The binder, a nanobody, covers a patch of a Mangrovibacterium cyclase where a helical stretch lies beside strands, mixing greasy side chains with polar groups and exposed backbone.

Target: MITTFIKHSVKDFASWKAVYDDFTPVAKGKGVVEEHVFRDPGSPDQVIVTHAFNTMKDATDFFNSGELKEAMENAGVSSAPEIWFGEELKPTGY

Starting binder: QVQLVESGGGLVQPGRSLRLSCAASGYTLRGQLMAWYRQAPGKQRELVASILSASRTDYADSVKGRFTISRDNGKNTVYLQMNSLKPEDTAVYYCNVPAYNYWGQGTQVTVSS

Co-folded model of the target and the binder:
Amino acid sequence: MITTFIKHSVKDFASWKAVYDDFTPVAKGKGVVEEHVFRDPGSPDQVIVTHAFNTMKDATDFFNSGELKEAMENAGVSSAPEIWFGEELKPTGY
Amino acid sequence: QVQLVESGGGLVQPGRSLRLSCAASGYTLRGQLMAWYRQAPGKQRELVASILSASRTDYADSVKGRFTISRDNGKNTVYLQMNSLKPEDTAVYYCNVPAYNYWGQGTQVTVSS
Repeated sequence: MITTFIKHSVKDFASWKAVYDDFTPVAKGKGVVEEHVFRDPGSPDQVIVTHAFNTMKDATDFFNSGELKEAMENAGVSSAPEIWFGEELKPTGY
Repeated sequence: QVQLVESGGGLVQPGRSLRLSCAASGYTLRGQLMAWYRQAPGKQRELVASILSASRTDYADSVKGRFTISRDNGKNTVYLQMNSLKPEDTAVYYCNVPAYNYWGQGTQVTVSS
């Protein structure tokens, strides 16, 4: 699995989260199989979002989709996102 | 400003090869998902190949075994080696950084006898 990490700030977390949650069914339809939302406890306007994909094609199509672009524009993202990729290495014992 | 500049397109006969290059400026490609798309006249743009690392590549079924995507991080450049070209490969080829929706202007590939 390939996981994408997106870090950015938001103007209003509750408004952003509502748009994010409304997008989850669309994200699943585009091949997202796991997602997480993290919030910086010391800077509550800073979030990290993860999306996991089984294929690189699904990840590529997701980021190039018009639906994602529209959702990000509507969500009130207030900084340029930092985006990176990782392959999950599952630890033993969980 | 981020720029992606494709090059290496041209007119070639069926069965021949071309190598496309995508040079990036204003953006470091290391660690990023990169893609090649193509758009034939009257058709929608379609994904051809993607690369995350040398061991993490993916291809459209129509080009598997003929096309190879690669990257040179030192030159900040992505390549598409296109072998055994067919008339159906005729299209404008675009380099893309999906994470940021960056697109090049494209390079024309025409395969015709």

Every structure and binding outcome here is a prediction, with no experiment behind it. Numbering runs sequentially along each chain, not by an antibody scheme. Substitutions are always in the binder, and the baseline is the best design so far.

## Mutant 1

Would L to G at position 52 and Y to L at position 100 be worth keeping?

Result: No, predicted binding declines sharply. In the baseline, binder L52 rests on target I2, M56 and F85, while binder Y100 packs against target I83 and hydrogen-bonds to its backbone. The mutant has no reliable pose, plausibly because both greasy contact and that bond are removed.

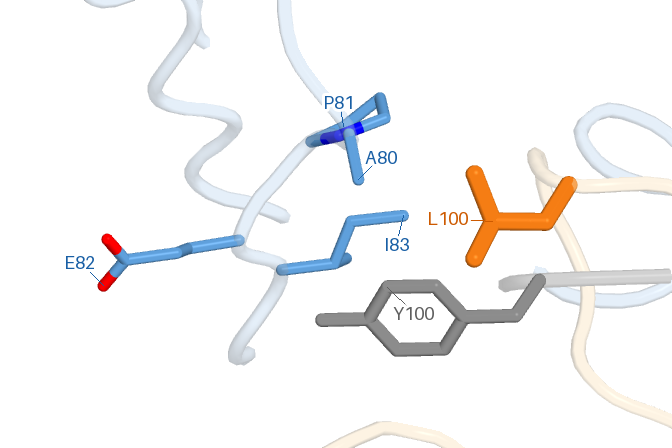
Y to L at position 100 near target P81, E82 and I83, with the old side chain gray, the new one orange and target residues blue. Dashes in these pictures mark polar contacts in a single prediction; some don't hold up in repeat predictions, and the text doesn't count them.

## Mutant 2

Is G to L at position 31 with Y to F at position 100 likely to gain or lose affinity?

Result: It is predicted to lose affinity. Binder L31 adds a backbone hydrogen bond to target F85, but binder F100 gives up target I83 and only grazes P81. Phenylalanine lacks tyrosine's hydroxyl, which may be what holds the ring in place.

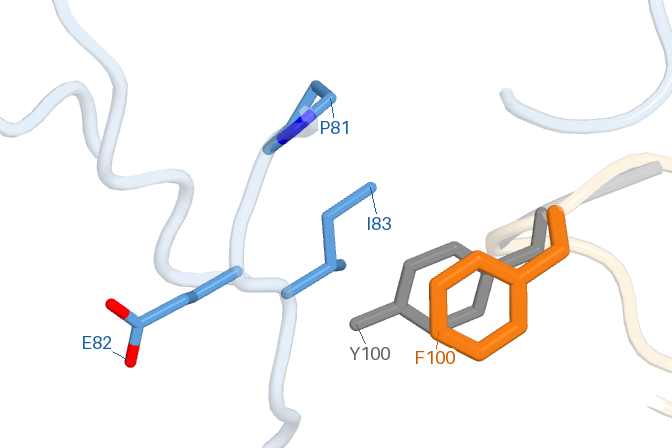
Y to F at position 100, beside target P81, E82 and I83.

## Mutant 3

Do D to H at position 58 and N to R at position 101 enhance affinity over the baseline?

Result: Yes, modelled affinity is enhanced, and both carry forward. The old CDR2 and CDR3 residues hardly reached the target. Binder H58 now packs on target K57, while binder R101 lies against target N64 and K69 and hydrogen-bonds to the F63 backbone. Arginine's reach probably helps, though either substitution could be responsible.

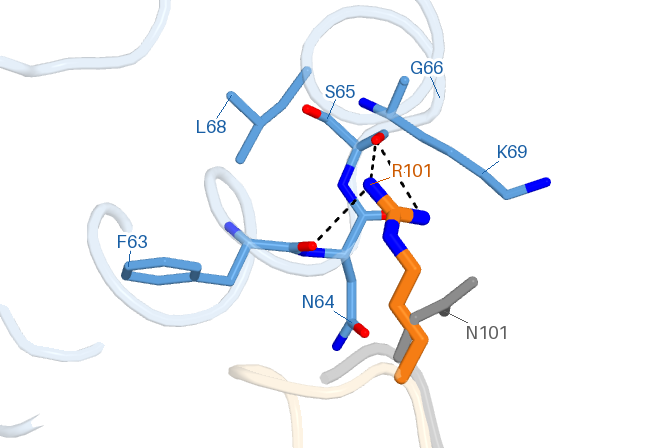
N to R at position 101, beside target F63, N64 and K69.

## Mutant 4

Would ordering L to K at position 33 with R to T at position 101 give me a better binder?

Result: No, a much worse one is predicted, with no dependable pose. Binder L33 sat among target M56, A59, T60 and F85, a largely nonpolar setting that should disfavor lysine's charge. Threonine is probably too short to replace the contacts of binder R101.

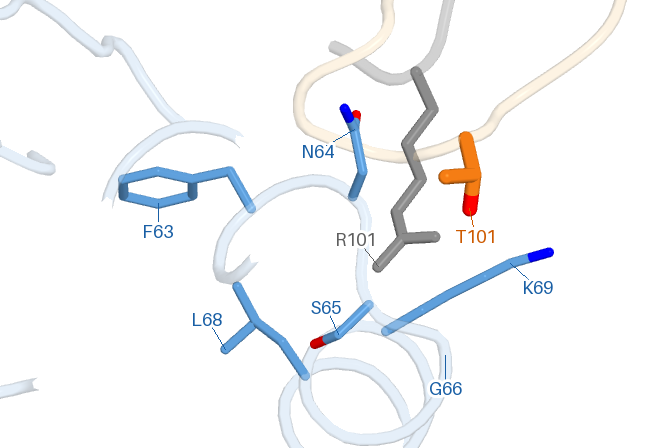
R to T at position 101, beside target F63, N64 and K69.

## Mutant 5

Say we engineered in L to M at position 33 and H to N at position 58. Gain, loss or no real change?

Result: A predicted loss. Binder M33 keeps leucine's partners except target A59, and binder N58 touches target M56 as well as K57. Binder Y37 even gains a hydrogen bond to target D61, so the contacts offer no clear explanation.

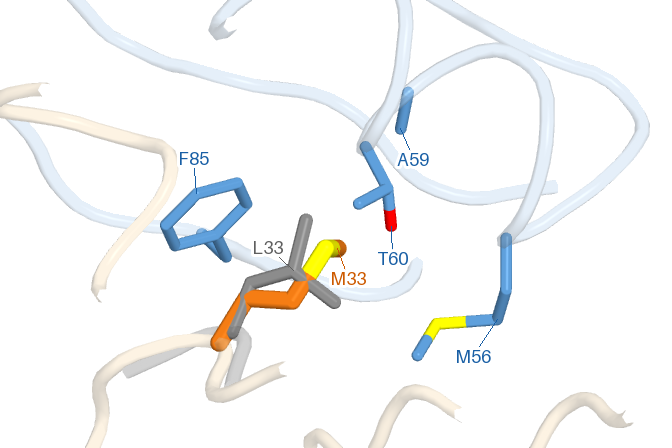
L to M at position 33, beside target M56, A59, T60 and F85.

## Mutant 6

Is the effect on affinity of T to A at position 57 with N to D at position 96 positive, negative or null?

Result: Strongly negative in the prediction, with no trustworthy pose. Binder T57 only brushed target M56, whereas binder N96 hydrogen-bonded to target N64. That makes aspartate the likelier culprit, since it adds a charge and cannot donate a side-chain hydrogen bond.

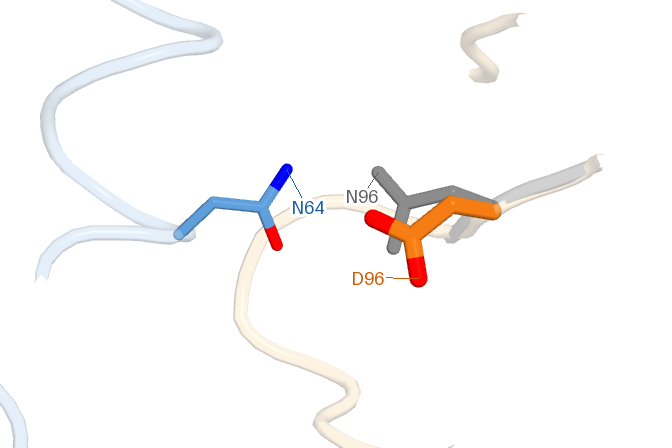
N to D at position 96 near target N64, with the mutant laid onto the baseline's pose.

## Mutant 7

If N to H at position 96 and P to T at position 98 were adopted, would they be worth keeping?

Result: No, computed binding falls steeply, and the pose becomes uncertain. Binder N96 had bonded to target N64, and binder P98 leaned on target T60. Histidine may be too bulky, and losing proline may loosen CDR3.

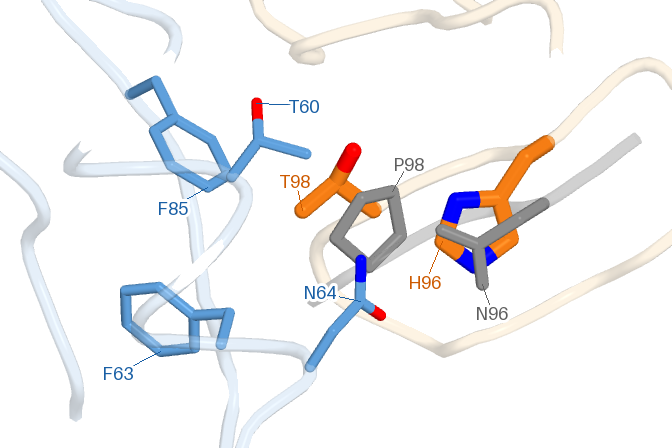
N to H at position 96 and P to T at position 98, near target T60, F63, N64 and F85.

## Mutant 8

Should we expect L to S at position 52 with R to P at position 56 to gain or lose affinity?

Result: A large loss is expected, and no convincing pose emerges. Serine is small and polar where binder L52 covered target M56 and F85. Proline cannot form binder R56's salt bridge with target E87 and may distort CDR2.

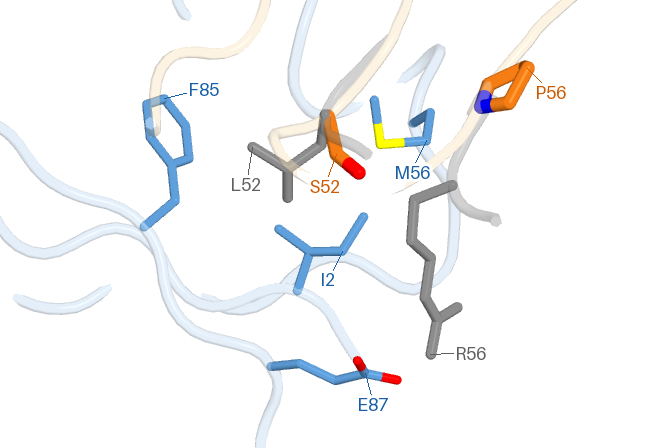
L to S at position 52 and R to P at position 56, laid onto the baseline's pose near target I2, M56, F85 and E87.

## Mutant 9

Does the mutant with L to I at position 33 and R to N at position 56 show enhanced affinity?

Result: Yes, predicted affinity rises, and this becomes the baseline. Binder I33 keeps target M56 and F85 while releasing A59 and T60. Binder N56 trades the salt bridge for a hydrogen bond to target E87 and packs on target I2 and M56. The salt bridge thus appears dispensable, though neither substitution can be credited alone.

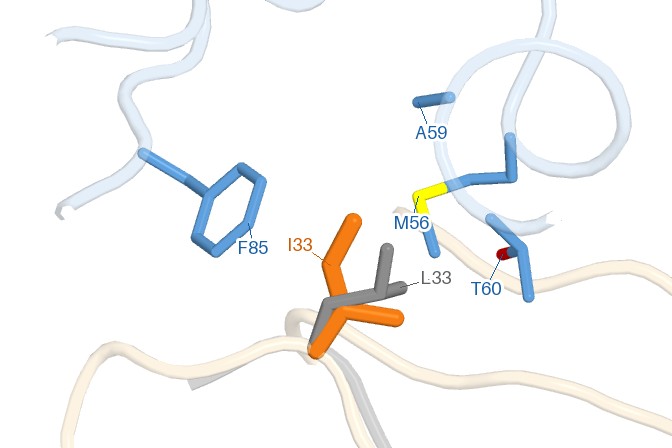
L to I at position 33, beside target M56, A59, T60 and F85.

## Mutant 10

Would I to L at position 33 with A to V at position 99 give me a better binder?

Result: No, it is modelled as worse. Binder L33 regains target T60, and binder V99 adds target F63 to alanine's partners, I83 and F85. Binder N56, however, leaves target I2. The added contacts may reflect crowding rather than a better fit.

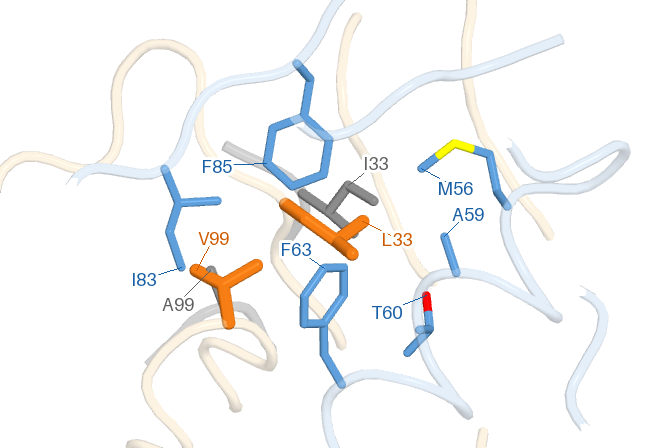
I to L at position 33 and A to V at position 99, near target M56, T60, F63, I83 and F85.

## Mutant 11

Suppose we introduced Q to R at position 32 and Y to L at position 100. Would binding gain, lose or hold?

Result: A large predicted loss. Binder Q32 and Y100 both hydrogen-bonded to the backbone of target I83. Binder R32 keeps only the packing on target F85, and binder L100 makes no lasting contact, apparently leaving the strand edge unsecured.

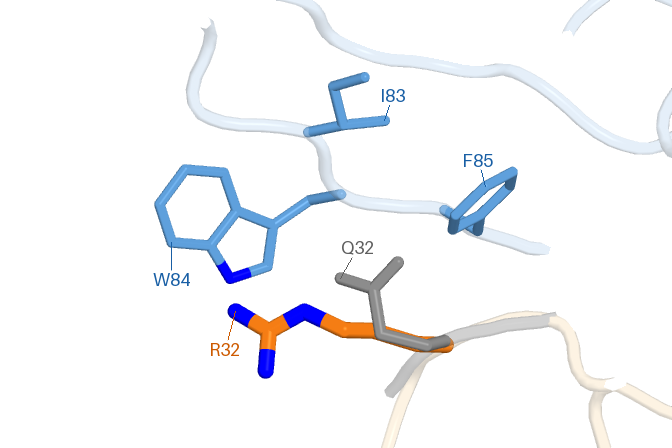
Q to R at position 32, beside target I83, W84 and F85.

## Mutant 12

What is the effect on affinity of I to L at position 33 with Y to L at position 100?

Result: The computed effect is strongly negative. Binder L33 swaps target M56 for A59 and T60, and binder L100 loses hold of target I83. Binder Q32 and S50 also lose their hydrogen bonds to target I83 and T60, which new contacts elsewhere seem unable to offset.

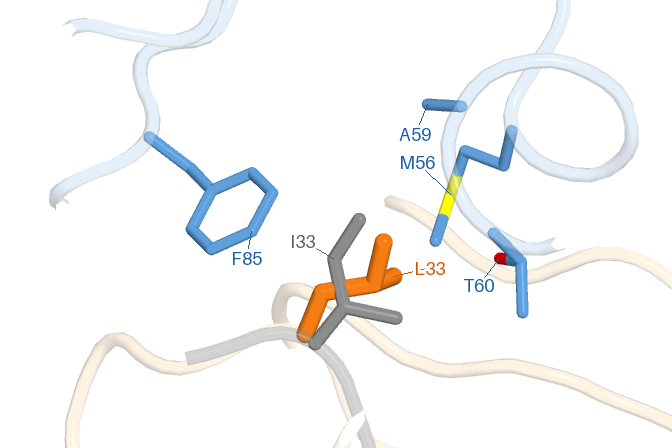
I to L at position 33, beside target M56, A59, T60 and F85.

## Mutant 13

Are G to N at position 31 and I to L at position 33 worth adopting?

Result: No, predicted binding declines. Binder N31, like glycine, only skims target F85. Binder L33 adds target A59 and T60, while binder N56 again leaves target I2. Every return to leucine so far has fared worse, suggesting isoleucine fits better, although a second substitution was always present.

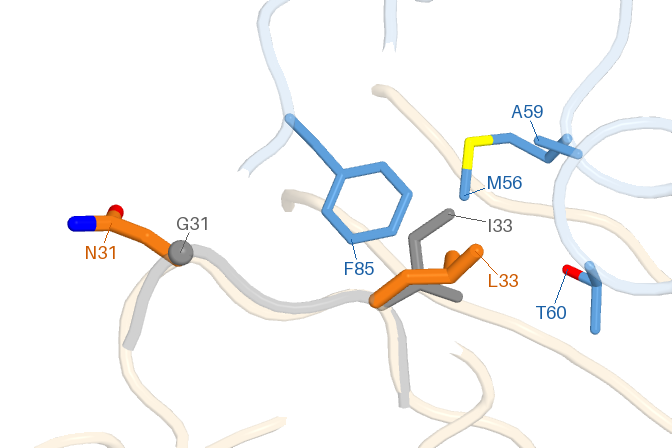
I to L at position 33 and G to N at position 31, near target M56, A59, T60 and F85.

## Mutant 14

Is M to L at position 34 with S to T at position 50 likely to gain or lose affinity?

Result: It is predicted to gain, and both join the baseline. Binder T50 keeps serine's hydrogen bond to target T60 and also packs on target M56, presumably through its extra methyl. Binder S53 gains a hydrogen bond to target E87. Neither residue at binder position 34 steadily touches the target, so any contribution there is probably indirect.

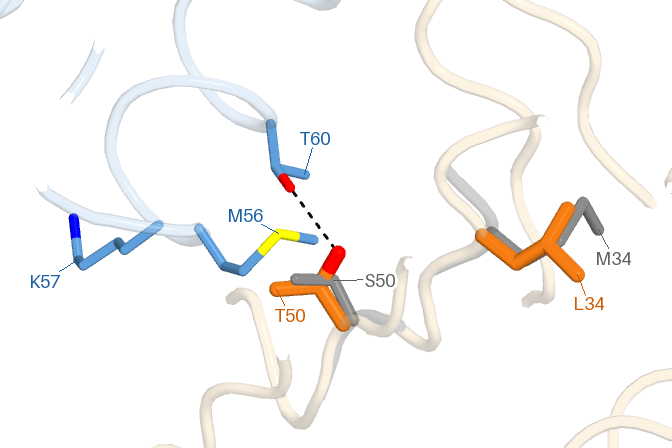
S to T at position 50 and M to L at position 34, with target M56, K57 and T60.

## Mutant 15

Do Q to A at position 32 and Y to L at position 100 enhance affinity?

Result: No, modelled affinity is diminished. Binder A32 drops the hydrogen bond to target I83 and scarcely reaches F85. Binder L100 loses tyrosine's bonds to the target backbone at P81 and I83. Neither new side chain can hydrogen-bond, which probably explains the decline.

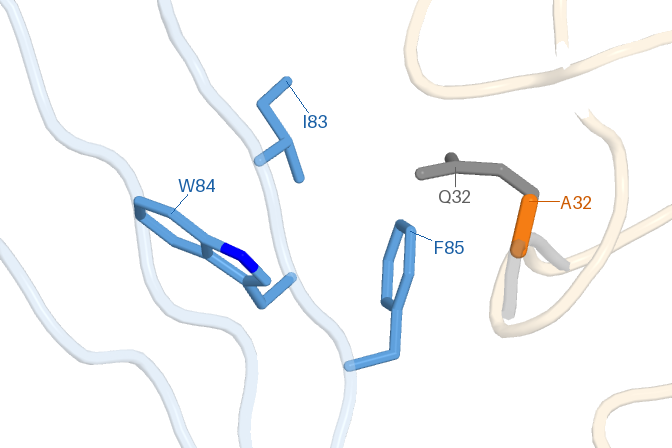
Q to A at position 32, beside target I83, W84 and F85.

## Mutant 16

Would ordering A to H at position 99 with Y to A at position 100 give me a better binder?

Result: No, a far worse one is predicted. Binder H99 keeps target I83 and reaches F63 and P81, but abandons F85. Binder A100 has no stable contact, and histidine seemingly cannot make up for the tyrosine's backbone bonds.

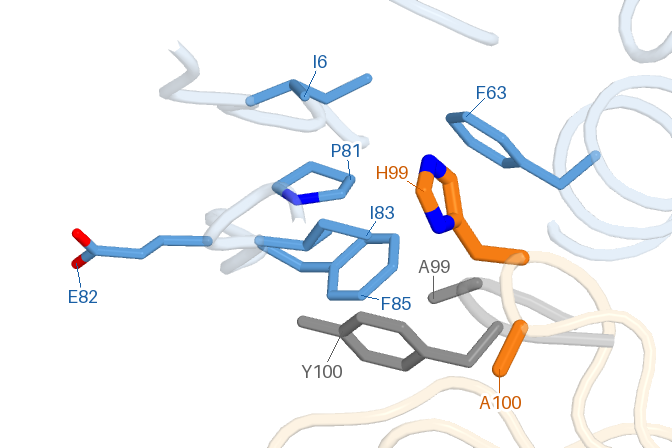
A to H at position 99 and Y to A at position 100, near target F63, P81, I83 and F85.

## The resulting design

The best design is mutant 14, which also carries the substitutions of mutants 3 and 9. It is predicted to bind far better than the start, with a confidently modelled interface.

Final binder: QVQLVESGGGLVQPGRSLRLSCAASGYTLRGQILAWYRQAPGKQRELVATILSASNTHYADSVKGRFTISRDNGKNTVYLQMNSLKPEDTAVYYCNVPAYRYWGQGTQVTVSS

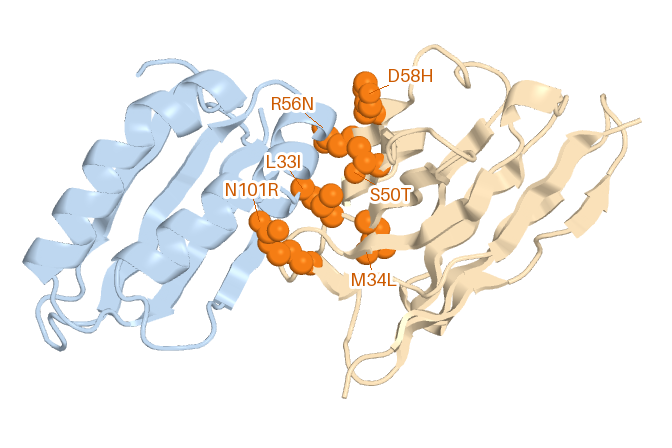
The whole final complex, with the target pale blue, the binder pale orange and side chains that differ from the start as orange spheres.

## What does this target want?

Because substitutions came in pairs, these preferences are inferences. On target M56 and F85, the predictions favor branched, greasy side chains: binder I33 and L52, with T50 alongside, bonding to target T60. Along the strand around target I83, they favor hydrogen bonds to the backbone from binder Q32 and Y100, with a small A99 nearby.

On the helical side, they favor binder N96 bonding to target N64, P98 resting on the helix, H58 against target K57, and a long R101 reaching the target backbone at F63 and S65. Framework residues Y37 and L47 also touch this side but were never varied. At target E87, neutral hydrogen bonds from binder S53 and N56 appear sufficient.

The predictions argue against replacing binder Y100, N96 or Q32, shrinking L52, putting a charge at position 33, or enlarging A99 merely to add contacts.